Designing an antibody Fv against ThiS

The target is the sulfur carrier protein ThiS from Verrucomicrobiota: MQILLNGEKRALDGPVSVRSLLESLGLAGKPVVVEKNQTALLPRELDSATLAEGDVIEVVQITAGG

The starting Fv, with VH and VL each numbered sequentially: VH: QVQLQQSGAELMNPGASVKISCKSTGYDVTFESMEWVKQRPGHGLEWMGEIDIFIGLTNHNEKFKGKAIFTADASSNTAYMELSSLTSEDSAVYYCARGDLDEPSSLQYWGQGTLVTVSA VL: DVLMTQTPLSLPVSLGDQASISCRSSQTVSTVPGITFLEWYLQKPGQSPKLLIYKASNRASGVPDRVSGSGSGTDFTLKISRVEAEDLGVYYCFQSLKSPPTFGGGTKLEIK

Predicted complex (target, then binder):
Amino acid sequence: MQILLNGEKRALDGPVSVRSLLESLGLAGKPVVVEKNQTALLPRELDSATLAEGDVIEVVQITAGG
Amino acid sequence: QVQLQQSGAELMNPGASVKISCKSTGYDVTFESMEWVKQRPGHGLEWMGEIDIFIGLTNHNEKFKGKAIFTADASSNTAYMELSSLTSEDSAVYYCARGDLDEPSSLQYWGQGTLVTVSA
Amino acid sequence: DVLMTQTPLSLPVSLGDQASISCRSSQTVSTVPGITFLEWYLQKPGQSPKLLIYKASNRASGVPDRVSGSGSGTDFTLKISRVEAEDLGVYYCFQSLKSPPTFGGGTKLEIK
């Protein structure tokens, strides 16, 4: 399965959740904003949202450095 | 340790509006929902909706659209729920609750509850 | 909305008894590949609800071993192996997969 992650193609093994993607990126338990196909996900949705072939995913880690 | 502190009890006239606050302390807040739960005597617990405190995105139980408005002030780690056009059916204890980054769909932390009483 | 049906509505017990509470959902509350978004909460008199079990079977921090959850699909059970006074109160199941998240009607665990 392939997705577009932050503008770059990424291959994934089988059906996975957004939570699983975040874990593979080292972002589990970290403050992030995730958009799936231009729709921002509520924090509660991160565990239940799933990825499909061709999904466009944007992940932004939020820092207090603003 | 996260703590949720809600504003105090309210005695309200029918038709009025009330705004309940819920302040988070004991952590640095980013990307977390605040969720709201109603408990009428004899009716158990009822999920009302949620707001992402950082980006302001909301999700309502359809039953409470038009009754409840959720807002937040991320700089003070405070969420608000405003109830409008109060009737006796709005007399309840209202809780704020939230998960954490590890389990965002679970309500690990609860406020102490805010009693709203609407006079007859 | 997903209807969450708890049985029994009231469960009188003696201290030291085993207790078992059932929760059934009108729709599955599991995803593919099988994460189950079913939780159990206890509300003691005069207190806020407290999370006991998440994802059907995981105990929240500070919850004793005698409290356990099980089940999948639409049928879920909370068990208390030896009831103590601190276990008394109203137990709620809760699904958080389908919007809106919904609670069961509650089961009051009380002394005979």

Every structure and effect described here comes from computational prediction, not from measurement.

1. Problem: Does VH S105W reduce the binder's affinity for the target? Solution: Yes, predicted affinity decreases. Ser105, in CDR-H3, rests against target Arg44, and with tryptophan there the model cannot place the Fv with confidence. The large indole probably does not fit a space that suits serine. The starting Fv remains the working design.

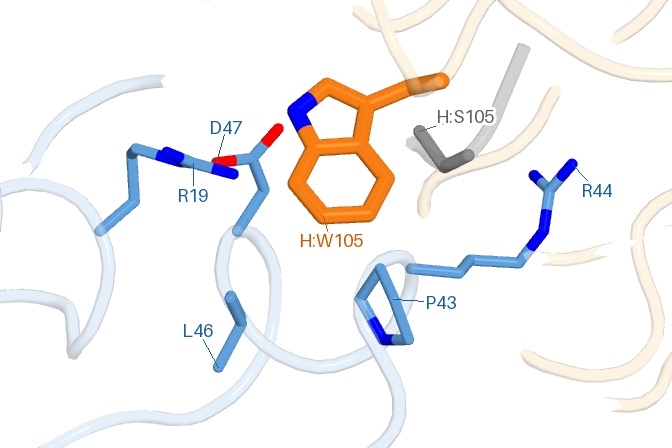
VH S105W, with the old side chain in gray, the new one in orange, and target Arg19, Pro43, Arg44, Leu46 and Asp47 in blue. Each close-up shows one of several predicted models, with close polar atoms joined by dashes; some don't hold up in repeat predictions, and the text doesn't count them.

2. Problem: Is VH D52E harmful or helpful? Solution: Neither, according to the prediction. Asp52, in CDR-H2, only grazes target Leu42 and Pro43, whereas the longer glutamate settles against Pro43. Meanwhile VL Lys55 loses its salt bridge to target Asp47, and VL Pro101 its contact with target Arg44. The gain and losses may cancel, and the change is not kept.

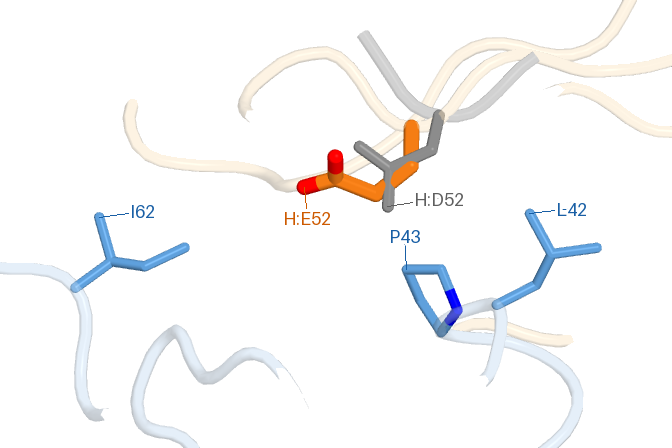
VH D52E beside target Leu42, Pro43 and Ile62.

3. Problem: What is the impact of VH S33L on binding strength? Solution: Predicted binding strength decreases. Ser33, in CDR-H1, lies just within reach of target Pro43, and the leucine mutant has no reliably modelled complex. A light contact need not mean spare room, and a branched side chain may crowd this spot. Serine stays.

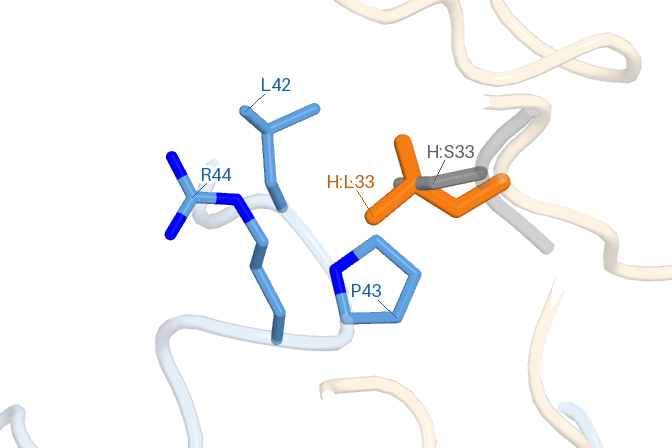
VH S33L beside target Leu42, Pro43 and Arg44.

4. Problem: Would VL T31N leave the Fv binding any differently from the working design? Solution: Yes, it is predicted to bind more strongly. Thr31, in CDR-L1, only brushes target Ser48, but asparagine hydrogen-bonds to that residue's backbone, plausibly because its amide reaches farther than threonine's hydroxyl. Hydrogen bonds also appear between the VH Asp102 backbone and target Arg19, and between VH Ser105 and target Asp47. Together these seem to outweigh VL Lys55 coming close to the like charge of target Arg19. This mutant becomes the working design.

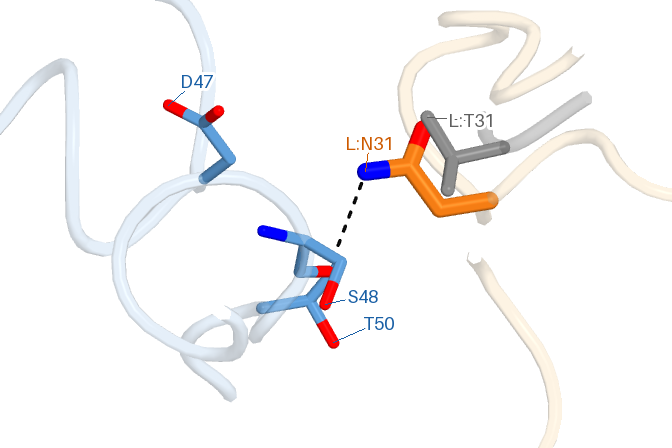
VL T31N beside target Asp47, Ser48 and Thr50.

5. Problem: Would swapping the working design for the VH P104R + VL S96G mutant improve our hit? Solution: Yes, the predicted improvement is large. In CDR-H3, Pro104 lies against target Pro43 and Asp47. Arginine instead forms salt bridges with Glu23 and Asp47, both in target helices, while lying against target Arg19 despite their shared charge. In CDR-L3, Ser96 hardly meets target Arg44, whereas glycine hydrogen-bonds to it through its backbone.

Elsewhere, VL Asn31 bonds to the backbone of target Asp47, and VL Leu97 meets target Asp47 and Ser48, while VH contacts with target Pro31 and Pro43 fall away. This mutant alone cannot divide the credit between the changes. Both are carried forward.

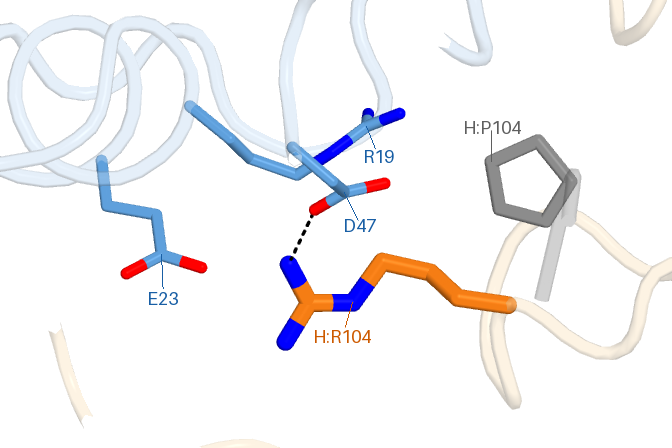
VH P104R beside target Arg19, Glu23 and Asp47, with the earlier binder overlaid on the mutant's pose.

6. Problem: Does the reversal VH R104P do anything to binding at all? Solution: Yes, it weakens predicted binding. Proline returns to target Pro43 and Asp47, and the arginine's salt bridges vanish. Target Arg44 also loses its bonds to VH Glu50 and VL Gly96, and VL Asn31 lets go of the target Asp47 backbone. Arg104 therefore seems to contribute in this setting, perhaps by holding the Fv where these polar contacts can form. It is retained.

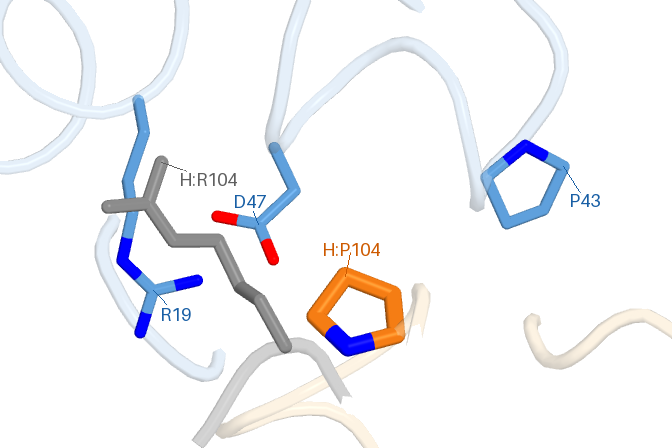
VH R104P beside target Arg19, Pro43 and Asp47, with the earlier binder overlaid on the mutant's pose.

7. Problem: Does VL P101D reduce affinity for the target? Solution: Yes, predicted affinity falls sharply. Pro101, in CDR-L3, sits against target Arg44. An aspartate beside an arginine looks attractive on paper, yet no dependable binding arrangement emerges. The proline ring may supply both a contact surface and a loop shape that aspartate cannot maintain. Proline stays.

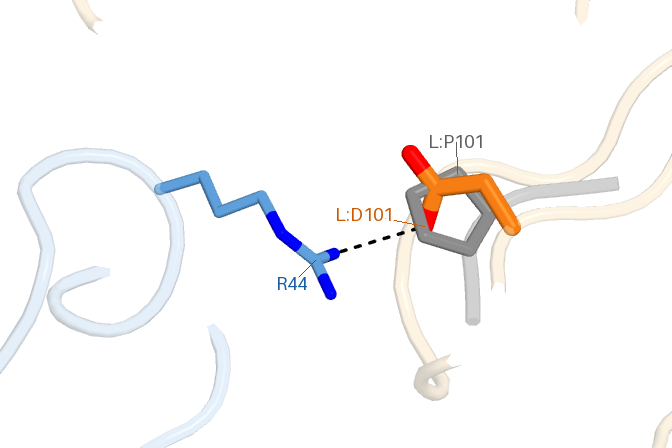
VL P101D beside target Arg44.

8. Problem: Is VH I55G harmful or helpful? Solution: Harmful, the prediction suggests. Ile55, in CDR-H2, makes only glancing contact with Val33 on a target strand, and glycine makes no lasting contact. So small a loss hardly explains the result, although glycine might loosen the loop that carries VH Phe54 and Leu57 to the target. The change is dropped.

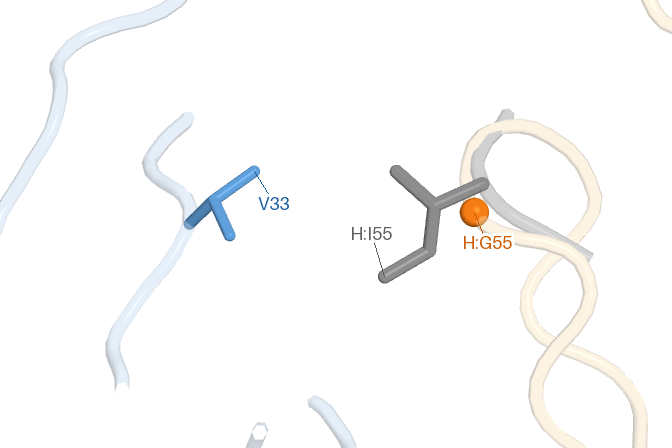
VH I55G beside target Val33.

9. Problem: What is the impact of VL P33D on binding strength? Solution: Computed binding strength increases. Pro33, in CDR-L1, simply leans on Ser17 in a target loop. Aspartate hydrogen-bonds to both the side chain and the backbone of that serine, and neighbouring VL Val32 gains contact with it too. A carboxylate can accept bonds from a hydroxyl and a backbone NH together, which probably explains the fit. This mutant becomes the working design.

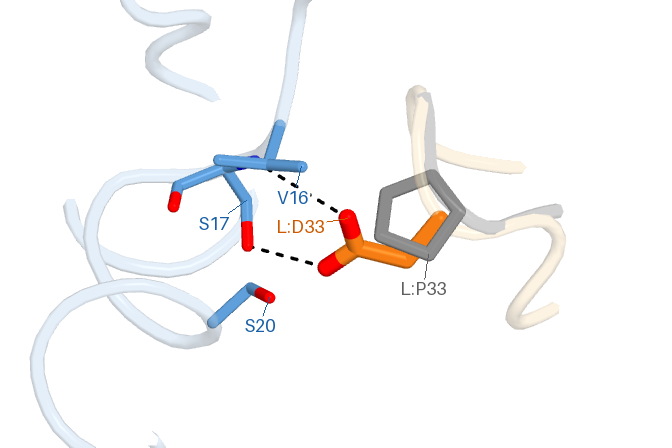
VL P33D beside target Val16, Ser17 and Ser20.

10. Problem: Would VH D52S + R104P bind any differently from the working design? Solution: No, essentially no differently in the model. Ser52, in CDR-H2, keeps only a faint touch on target Leu42, where aspartate also skims Pro43. Pro104 stays against target Arg19, shedding both arginine's charge repulsion there and its salt bridge to target Asp47. Target Arg44 loses its bridge to VH Glu50 but gains packing and a backbone hydrogen bond from VH Ser105. The trade appears even, and neither change is kept.

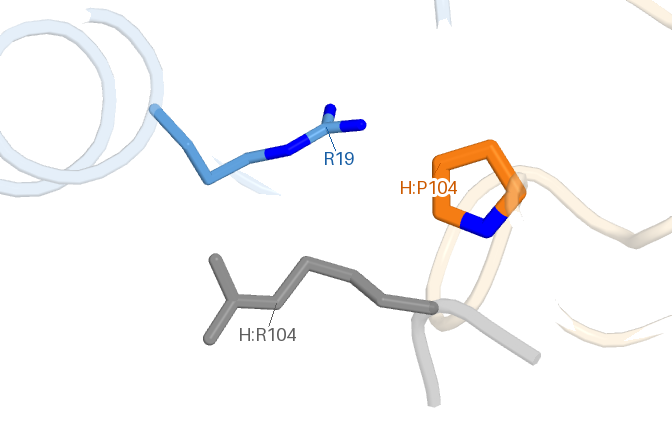
The VH R104P change beside target Arg19, with the earlier binder overlaid on the mutant's pose.

11. Problem: Would swapping the working design for the mutant with only VH R104P improve our hit? Solution: No, it is predicted to be a lateral move. The salt bridges from VH Arg104 and Glu50 go, but VH Ser105 hydrogen-bonds to target Arg44 and Asp47, and VH Leu101 meets target Pro31. The same reversal is costly in mutant 6, and the only sequence difference is VL Asp33. Its hold on target Ser17 may make the arginine dispensable. With no gain on offer, Arg104 stays.

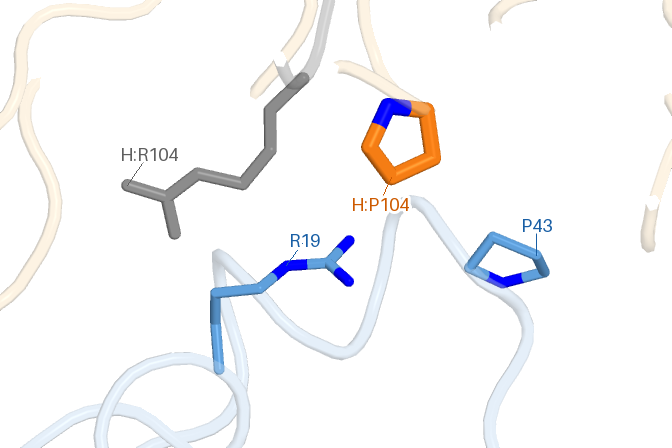
VH R104P beside target Arg19 and Pro43, with the earlier binder overlaid on the mutant's pose.

12. Problem: Does VH D102E + R104P do anything to binding at all? Solution: Not really, the predicted effect is neutral. Asp102, in CDR-H3, scarcely reaches target Gly29, and glutamate finds no stable partner. Pro104 again keeps contact with target Arg19 and gives up the bridge to Asp47. Since R104P alone is also neutral, the length of the acid at VH 102 seems to matter little here. Neither change is adopted.

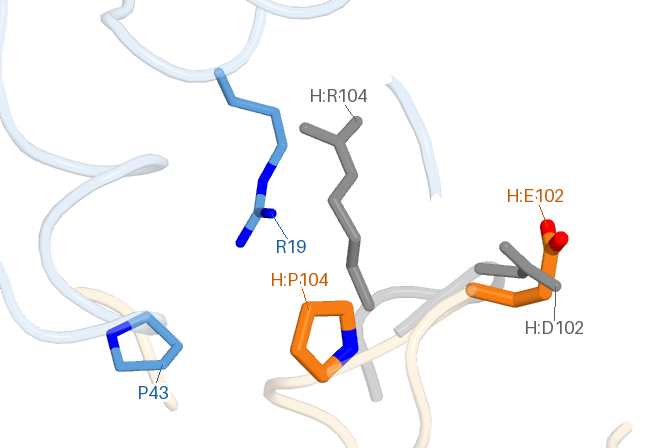
VH D102E + R104P with target Arg19 and Pro43, the earlier binder overlaid on the mutant's pose.

13. Problem: Does VH Q108I reduce affinity for the target? Solution: No, predicted affinity holds steady. Neither side chain at this CDR-H3 position stays in touch with the target. Elsewhere, the salt bridges from VH Glu50 and Arg104 disappear, while VH Ser33, Phe54 and Leu101 gain contact with target Pro43, Val33 and Pro31, respectively. Added packing may offset the lost charge pairs. The working design is unchanged.

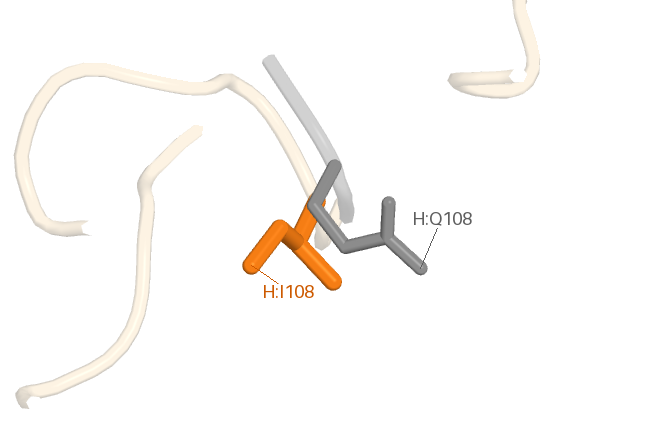
VH Q108I, with no target residue near enough to be drawn.

14. Problem: Is VH E32L + R104P harmful or helpful? Solution: Neither, as modelled. Glu32, in CDR-H1, lightly touches target Arg19 and Pro43, and leucine is just as marginal beside target Ile62. Pro104 lacks the bridge to target Asp47 and only skims Arg19 and Pro43. As with R104P alone, target Arg44 exchanges its bridge to VH Glu50 for a bond to the VH Ser105 backbone, which may help compensate. The pair is set aside.

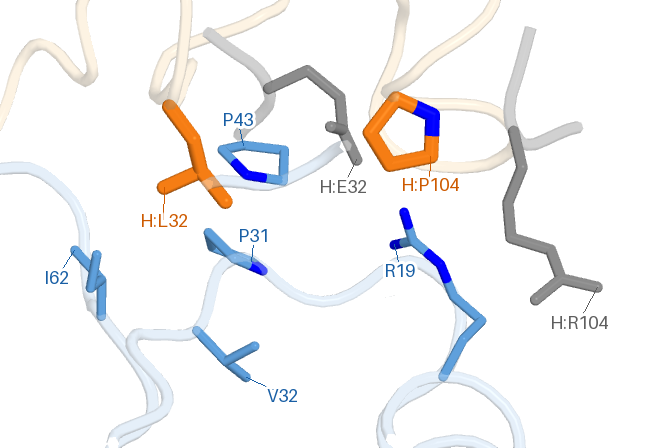
VH E32L + R104P with target Arg19, Pro31, Val32, Pro43 and Ile62, the earlier binder overlaid on the mutant's pose.

15. Problem: What is the impact of VH E32L alone on binding strength? Solution: Predicted binding strength decreases greatly. Leucine loses glutamate's faint contacts and makes no steady ones. VH Arg104 leaves target Arg19 and bonds to the target Lys30 backbone, and VH Glu50 loses its bridge to target Arg44. That bridge also breaks in neutral mutants, so its loss is not a sufficient explanation. Because leucine is tolerated alongside Pro104, Glu32 may be needed to balance or orient Arg104. Glutamate stays.

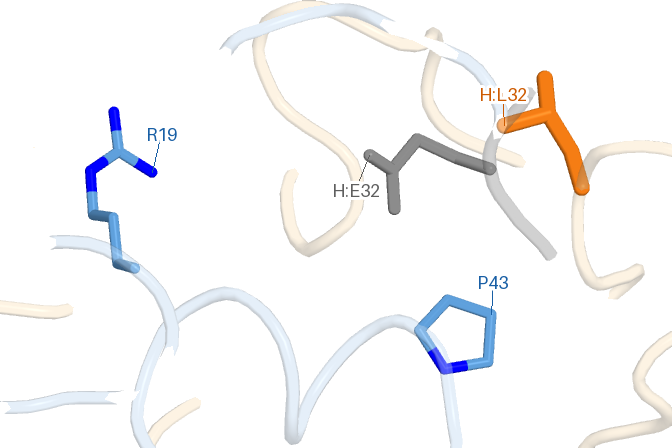
VH E32L with target Arg19 and Pro43.

16. Problem: Would VL G96M bind any differently from the working design? Solution: Yes, it is expected to bind more weakly. The backbone hydrogen bond from this CDR-L3 position to target Arg44 survives, but VH Arg104 loses its salt bridge to target Asp47. Other mutants lose that bridge without penalty, so the contacts do not fully explain the drop. Methionine's bulk may disturb the fit around Arg44. Glycine is retained.

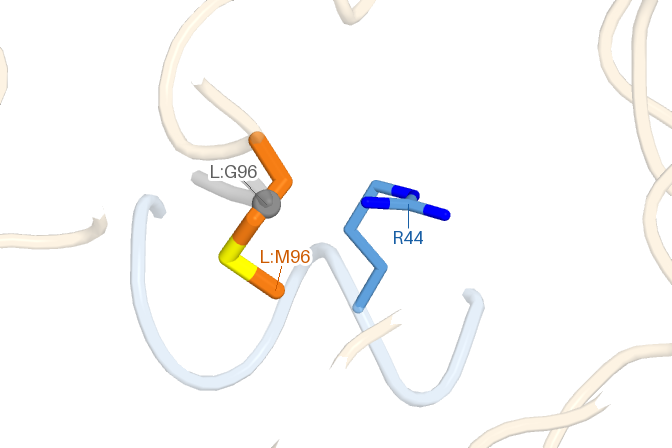
VL G96M beside target Arg44.

The best design overall is mutant 9, which carries VH P104R and VL T31N + P33D + S96G and is predicted to bind far better than the start, with a confidently modelled interface: VH: QVQLQQSGAELMNPGASVKISCKSTGYDVTFESMEWVKQRPGHGLEWMGEIDIFIGLTNHNEKFKGKAIFTADASSNTAYMELSSLTSEDSAVYYCARGDLDERSSLQYWGQGTLVTVSA VL: DVLMTQTPLSLPVSLGDQASISCRSSQTVSNVDGITFLEWYLQKPGQSPKLLIYKASNRASGVPDRVSGSGSGTDFTLKISRVEAEDLGVYYCFQGLKSPPTFGGGTKLEIK

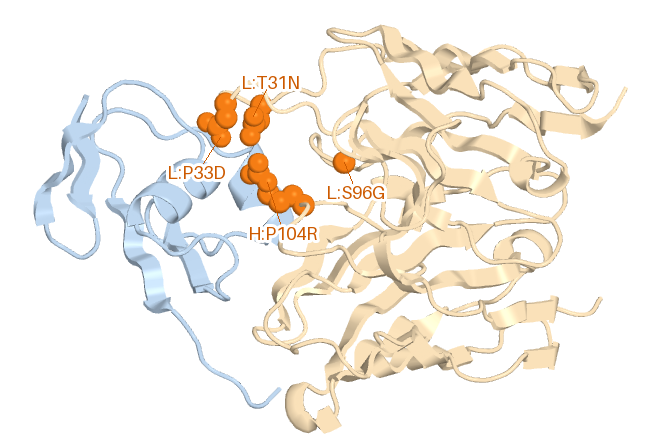
The final complex, with the target in pale blue, the binder in pale orange, and side chains that differ from the start as orange spheres.

What, then, does ThiS want from a binder? The predictions favor one that surrounds its helical residues Arg44 and Asp47. Target Arg44 takes salt bridges from VH Glu35 and Glu50, a backbone hydrogen bond from VL Gly96, and packing from VL Pro101. Target Asp47 pairs with VH Arg104, lies against VL Phe37 and Leu97, and offers its backbone to the amide of VL Asn31.

On the target's loops, the predictions favor a short hydrogen-bond acceptor, VL Asp33, at target Ser17, with VL Val32 packed alongside. The nonpolar target residues Pro31, Ala40, Leu42 and Ile62 are covered by a group that includes VH Thr30, Phe54 and Leu57, though no mutant tests these positions.

The predictions disfavor bulky replacements at VH 33, VH 105 and VL 96, aspartate in place of VL Pro101, and glycine in place of VH Ile55. Once VL Asp33 is present they accept either arginine or proline at VH 104, but with arginine there they strongly favor keeping VH Glu32 over leucine.